Client: The target is single-stranded DNA-binding protein from an unclassified Streptomyces: MNETLVTLVGNAATGVEFRETATGGMARFRFAVTPRRWDREKQLWADGHTSFYTVWAWRSLAWNLSGSVSIGEPLVVHGRLKVREEEREGQRRTSVDVEAVAVGHDLSRGTAAFRRLSKAEPSPAVQAGSADAERSPTERQEGVPALASAP

The starting minibinder is: DEAERAFRRAQRRVMRDLRRALRREGIRDVWIEPLDEDGFPYDGEIEFGGDEEYDDDQPMVLQSRQFVLYIPPGVNPETRRIVRRIARRVLRRQ

The predicted pose of the binder on its target:
Amino acid sequence: MNETLVTLVGNAATGVEFRETATGGMARFRFAVTPRRWDREKQLWADGHTSFYTVWAWRSLAWNLSGSVSIGEPLVVHGRLKVREEEREGQRRTSVDVEAVAVGHDLSRGTAAFRRLSKAEPSPAVQAGSADAERSPTERQEGVPALASAP
Amino acid sequence: DEAERAFRRAQRRVMRDLRRALRREGIRDVWIEPLDEDGFPYDGEIEFGGDEEYDDDQPMVLQSRQFVLYIPPGVNPETRRIVRRIARRVLRRQ
Repeated sequence: MNETLVTLVGNAATGVEFRETATGGMARFRFAVTPRRWDREKQLWADGHTSFYTVWAWRSLAWNLSGSVSIGEPLVVHGRLKVREEEREGQRRTSVDVEAVAVGHDLSRGTAAFRRLSKAEPSPAVQAGSADAERSPTERQEGVPALASAP
Repeated sequence: DEAERAFRRAQRRVMRDLRRALRREGIRDVWIEPLDEDGFPYDGEIEFGGDEEYDDDQPMVLQSRQFVLYIPPGVNPETRRIVRRIARRVLRRQ
């Protein structure tokens, strides 16, 4: 168990890409983190350089992410950091990936509606961006179907 | 294959043109990241944080099939409008 765990605070820089696979759902999105640093000259907090991560999620987390997160939203992402070197078209590129363990909305930046997943639901991945306007609290459901959420 | 090569050529061209146009305007608070060809199929662009209801705590994001253009929270609305205009112009040439 020599994994690097990180907690990142930032914004979804893309919508959530969702796919059904043989082992369950897969989701990914780009995540932007812009640190704040003290600017001595201006005596104020200023933005540092933005870093981009690719966040991956699997199985039930993937499904829940695709139905819960839209482009631009403020998030906290906790997961396993992986830094890999890839080669594309003869060029070496560094990929910085986070395999998410937990993802939540950053409530210091806004509000979020929670709904307990009570049954297997049709995947909203095709309409994930438009579903936010239809997130009525009256749609609360109980329980989680074991088949849809099994890892 | 042929489609993958065409995608990457178009991607390089669009990102080059976009960076050049933004540099000409002296804009530095913009990040442009390439997207993979095998990502979700997006028809057209997805935009968040434009001029509709500006909130200083929100980023501006324009996502196309080939790249994401990102402006962190806190960047003033005039810069956002200029960037949006430039990005739309470059994408229209596609």

Every structure and binding verdict here comes from computation rather than experiment.

What does the binder substitution P34L do?

Consultant: It is predicted to be strongly deleterious. Pro34, in strand 1, only grazes the target's Arg30, yet with leucine the binder cannot be placed reliably. Proline's rigid backbone may matter more than that contact.

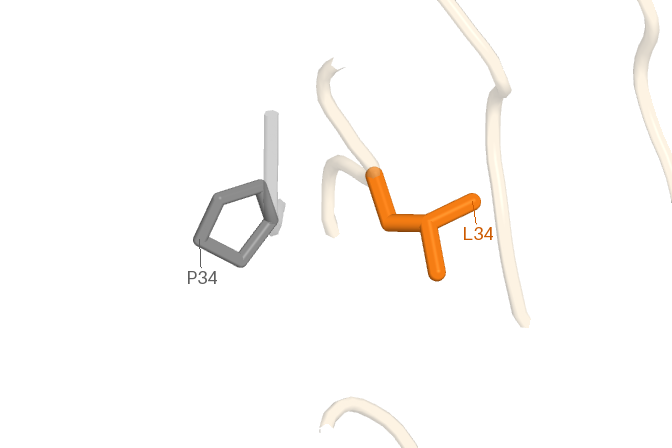
P34L overlaid on the earlier pose, old side chain gray and new orange, with no target residue (blue in other close-ups) near enough to draw. Dashes in these pictures mark polar contacts in a single prediction; a bond that most other predictions lack is treated as absent in the text.

Client: What about D36Q, P59Y and V61W together?

Consultant: This variant is predicted to bind far more weakly. In the reference, still the starting design, loop residue Asp36 forms salt bridges with target Arg28 and Arg88. Loop residue Pro59 rests against target Asn11 and Gly72, and strand 3's Val61 against Ile71. Lost charge or added bulk could explain why no convincing complex emerges.

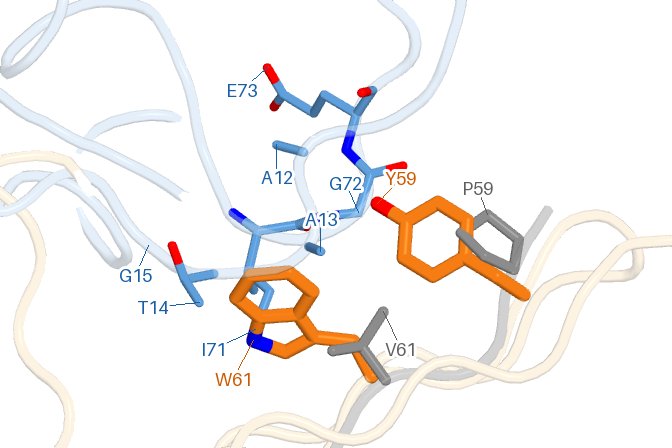
V61W and P59Y overlaid on the earlier pose, near target Ala13, Ile71 and Gly72.

Client: And F40K with D57N?

Consultant: The predicted effect is strongly negative, leaving the binder's placement uncertain. Both positions lie in loops: Phe40 contacts target Glu17 and Phe18, while Asp57 has a backbone hydrogen bond with target Arg109. Lysine may replace aromatic packing poorly, though neither substitution is isolated.

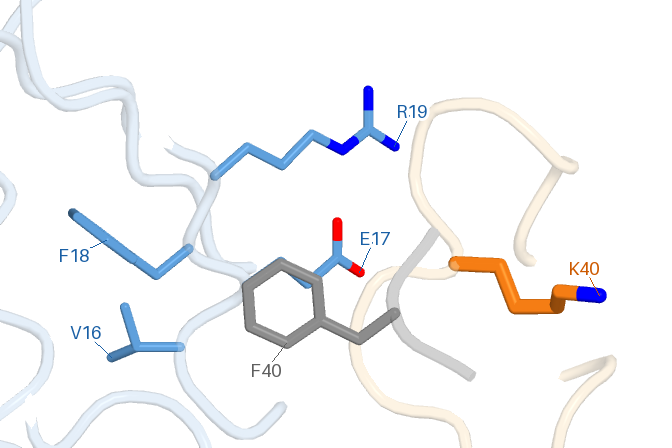
F40K overlaid on the earlier pose, beside target Glu17, Phe18 and Arg19.

Client: How do Q63H and Y70Q fare?

Consultant: They are predicted to diminish binding sharply. Strand 3's Gln63 touches target Thr14 and Ile71 and hydrogen-bonds to Gly15's backbone. Strand 4's Tyr70 covers target Asn11, Ala32, Thr50 and Phe52. No dependable pose remains, perhaps because histidine changes the hydrogen-bond geometry or glutamine lacks tyrosine's broad ring.

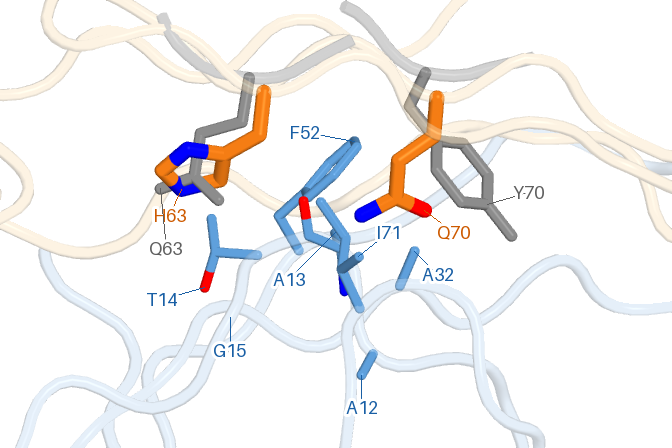
Y70Q and Q63H overlaid on the earlier pose, with target Thr14, Gly15, Ala32 and Phe52.

Client: What of F40Y, I46V and V61G?

Consultant: That variant is a much poorer predicted binder, with no trustworthy pose. Loop residue Ile46 and Val61 both lean on target Ile71, so shortening them plausibly removes hydrophobic packing. The hydroxyl added at binder position 40 could also contribute.

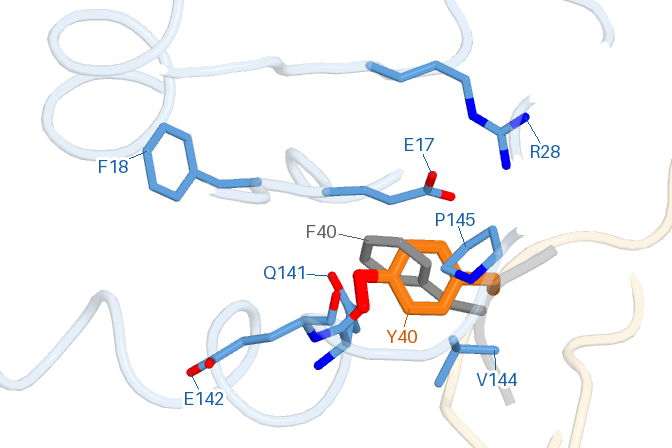
F40Y with target residues including Glu17, Phe18 and Arg28.

Client: And I46P alone?

Consultant: It is predicted to be highly deleterious, and the binder's position becomes unclear. Proline might remove Ile46's packing against target Ile71 or distort the loop.

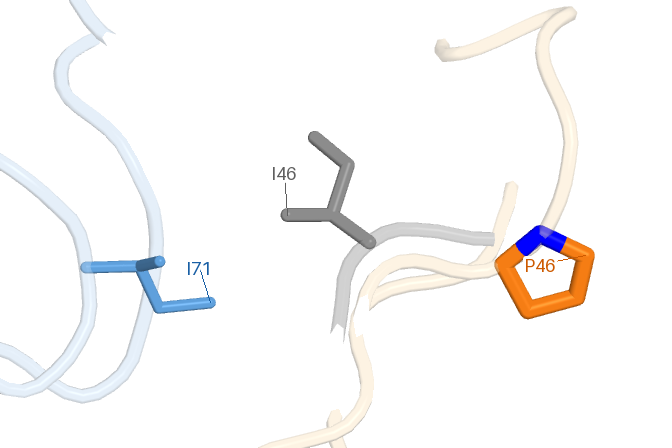
I46P overlaid on the earlier pose, beside target Ile71.

Client: What happens with P59Y and Q63L?

Consultant: The pair is predicted to bind much more weakly, without a credible pose. Leucine's side chain cannot hydrogen-bond to target Gly15, and tyrosine may crowd proline's spot by Asn11 and Gly72. Both P59Y variants carry other substitutions, so its share is unknown.

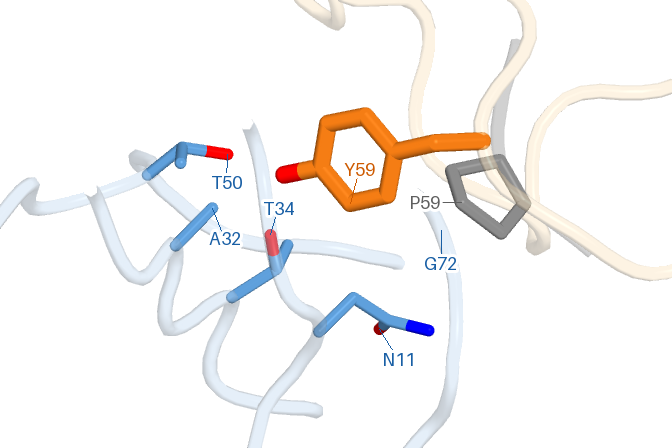
P59Y among target Asn11, Thr34 and Gly72.

Client: How about Q58A with T79V?

Consultant: This is predicted to be beneficial, and the variant becomes the reference. Loop residue Gln58 only brushes target Arg109, and alanine makes no lasting contact. Position 79, in helix 2, has none before or after. The contacts do not explain the gain.

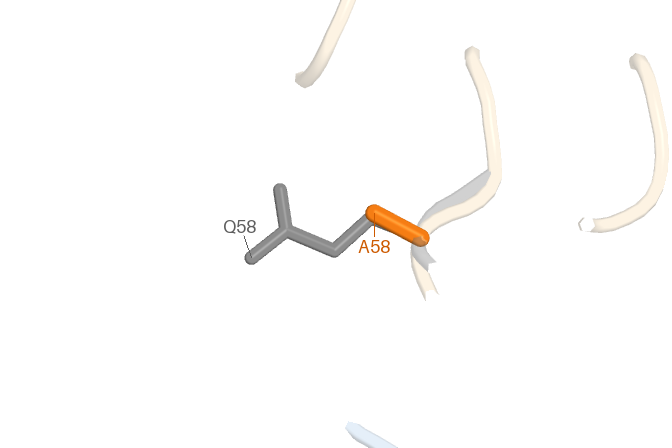
Q58A, with no target residue near enough to draw.

Client: What does E52D do?

Consultant: It is predicted to be neutral and is not kept. Neither acidic side chain engages the target from this loop. Elsewhere, binder Phe48 picks up packing against target Ile71, without evident benefit.

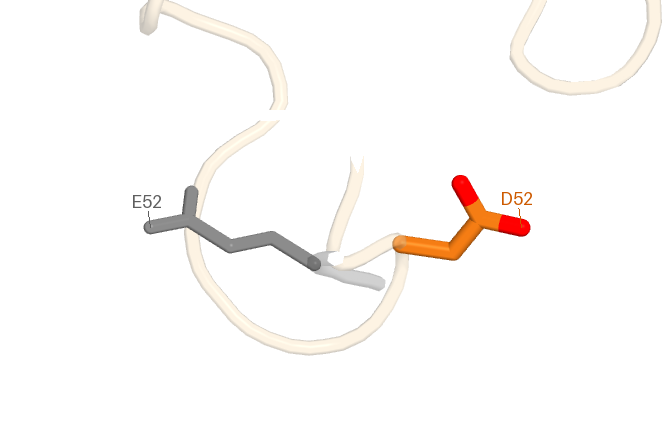
E52D, with the old binder overlaid on the new pose and no target residue in drawing range.

Client: And E33Y with D36S?

Consultant: The predicted effect is heavily negative. In the reference, strand 1's Glu33 pairs with target Arg30 and lies against Phe52, while binder Asp36 pairs with Arg28. Removing both acids facing these arginines probably explains why no reliable complex appears.

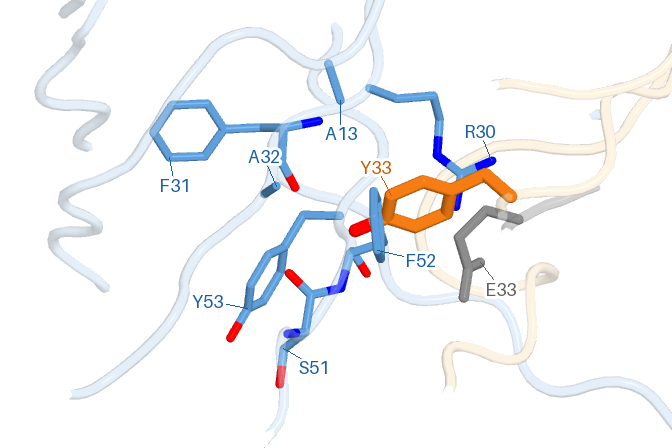
E33Y overlaid on the earlier pose, near target Arg30 and Phe52.

Client: What about D43S?

Consultant: Predicted binding is essentially unchanged, so the reference stays. Neither aspartate nor serine holds a persistent target contact from this loop position.

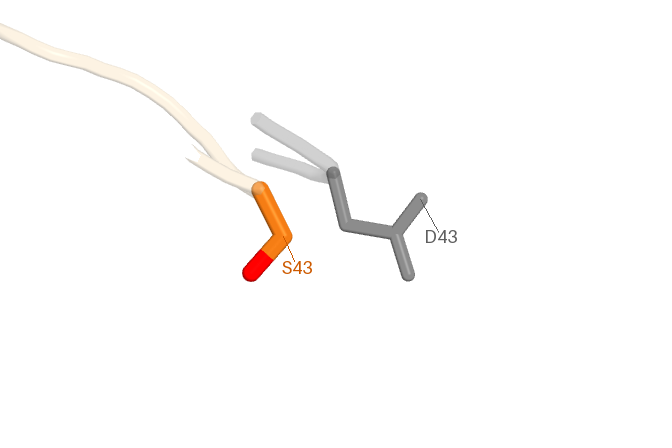
D43S, with no target residue close enough to show.

Client: And D36N?

Consultant: It is predicted to diminish binding greatly, leaving no dependable pose. Asparagine keeps roughly aspartate's shape but cannot form the salt bridge with target Arg28, suggesting that the charge matters in this reference.

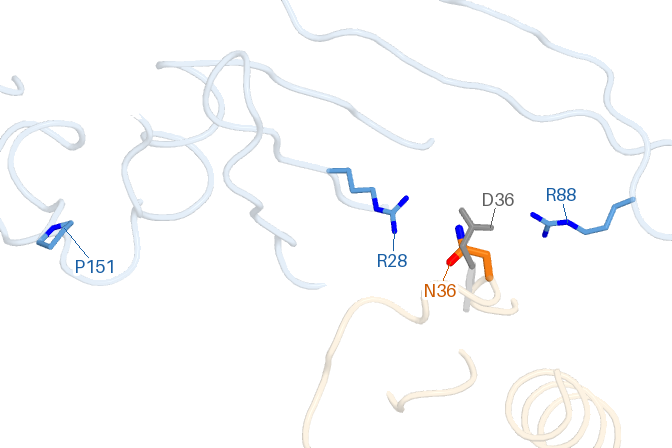
D36N with target Arg28, Arg88 and Pro151.

Client: How do W31S, D43S and G49A fare together?

Consultant: The variant is predicted to bind more tightly, and all three carry forward. Strand 1's Trp31 lies against target His49, Thr50 and Phe52; serine keeps only Phe52. Position 43 and strand 2's position 49 lack stable contacts before and after.

Elsewhere, binder Phe40 gains packing with target Phe29, and binder Pro41 with Glu17. The binder loses Pro34's backbone hydrogen bond to Arg30, Asp36's salt bridge to Arg28 and Val68's contact with Thr14, so that bridge seems dispensable here. A shifted fit may explain the gain, but no single substitution can be credited, and D43S alone is neutral.

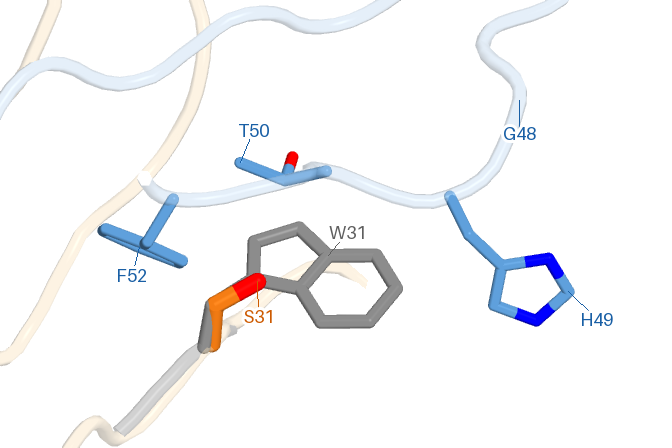
W31S beside target His49, Thr50 and Phe52.

Client: What about E4W with E33K?

Consultant: This is a far poorer predicted binder, and its placement is unresolved. Helix 1's Glu4 only skims target Arg88, whereas Glu33 forms a salt bridge with target Arg30. Lysine would plausibly repel that arginine, although the tryptophan may also contribute.

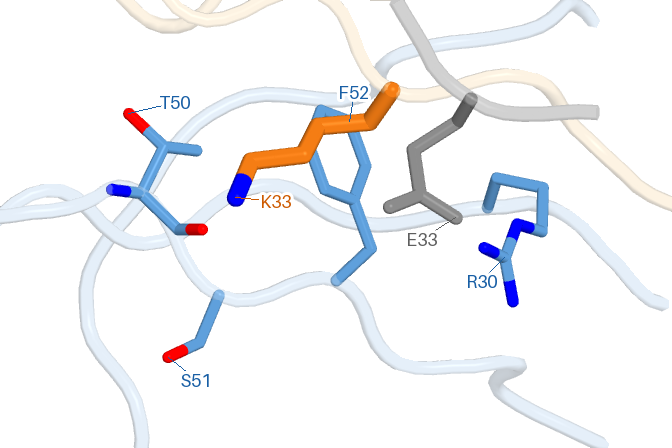
E33K overlaid on the earlier pose, with target Arg30 and Phe52.

Client: And R5L?

Consultant: The predicted effect is negligible, and the reference stands. Arginine and leucine alike make only glancing contact from helix 1 with target Glu89.

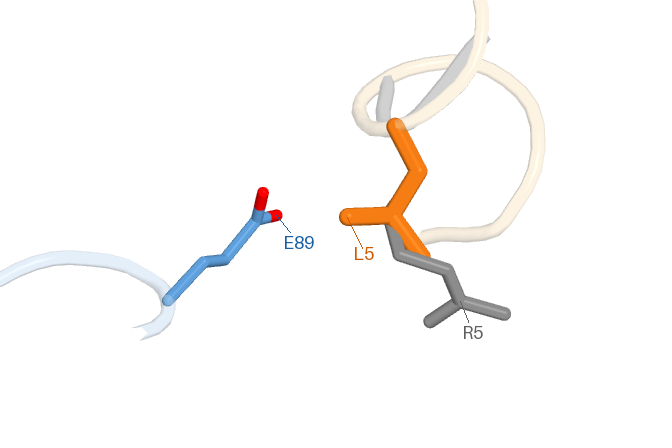
R5L near target Glu89.

Client: What does E47R do?

Consultant: It is predicted to boost binding and is kept. Strand 2's Glu47 has no stable target contact, but arginine reaches target Gly15 and Ile71 and forms a salt bridge with Glu17. Its length and positive charge appear to suit this patch.

Elsewhere, binder Leu35 gains contact with target Thr14, and binder Gly39 a backbone hydrogen bond with Arg19. Phe40 trades target Thr14 and Phe29 for Phe18, while binder Pro41 leaves Glu17.

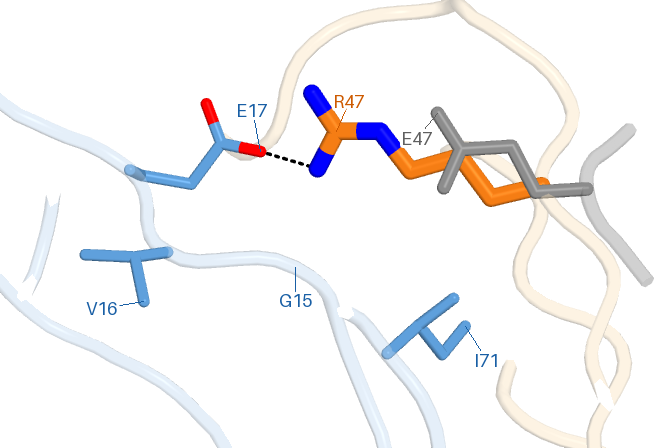
E47R with target Gly15, Val16, Glu17 and Ile71.

Client: Which design is best overall?

Consultant: The one carrying W31S, D43S, E47R, G49A, Q58A and T79V, a far better predicted binder than the start, with a confidently modelled interface: DEAERAFRRAQRRVMRDLRRALRREGIRDVSIEPLDEDGFPYSGEIRFAGDEEYDDDAPMVLQSRQFVLYIPPGVNPEVRRIVRRIARRVLRRQ

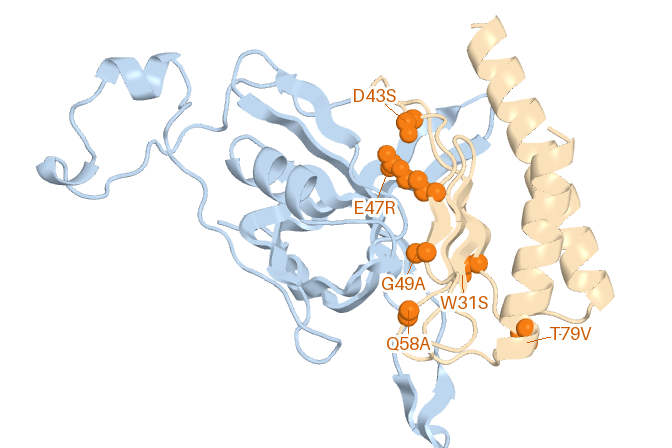
The whole final complex, target pale blue and binder pale orange, with side chains that differ from the start as orange spheres.

Client: What does this target want from a binder?

Consultant: The predictions favor complementary charges: an acid at binder position 33 facing target Arg30, and arginine at 47 facing Glu17. In the final model, binder Asp38, Asp57 and Arg12 also pair with target Arg88, Arg109 and Glu89, respectively.

They also favor keeping the binder's aromatic rings, with Phe40 against target Phe18, Arg28 and Trp56, and Tyr70 against Asn11, Ala32, Thr50 and Phe52. Compact Pro59 and Val61 fit beside target Gly72 and Ile71, while binder Gln63 supplies a hydrogen bond to Gly15's backbone. Support for these residues and Glu33 comes from contacts and combined substitutions, so their individual importance is inferred.

The predictions argue against replacing binder Pro34 with leucine, putting proline at 46, or removing the charge at 36, even though its salt bridge is absent from the final model. More tentatively, they disfavor losing the acid at 33, adding bulk at 59, and making 61 much larger or smaller.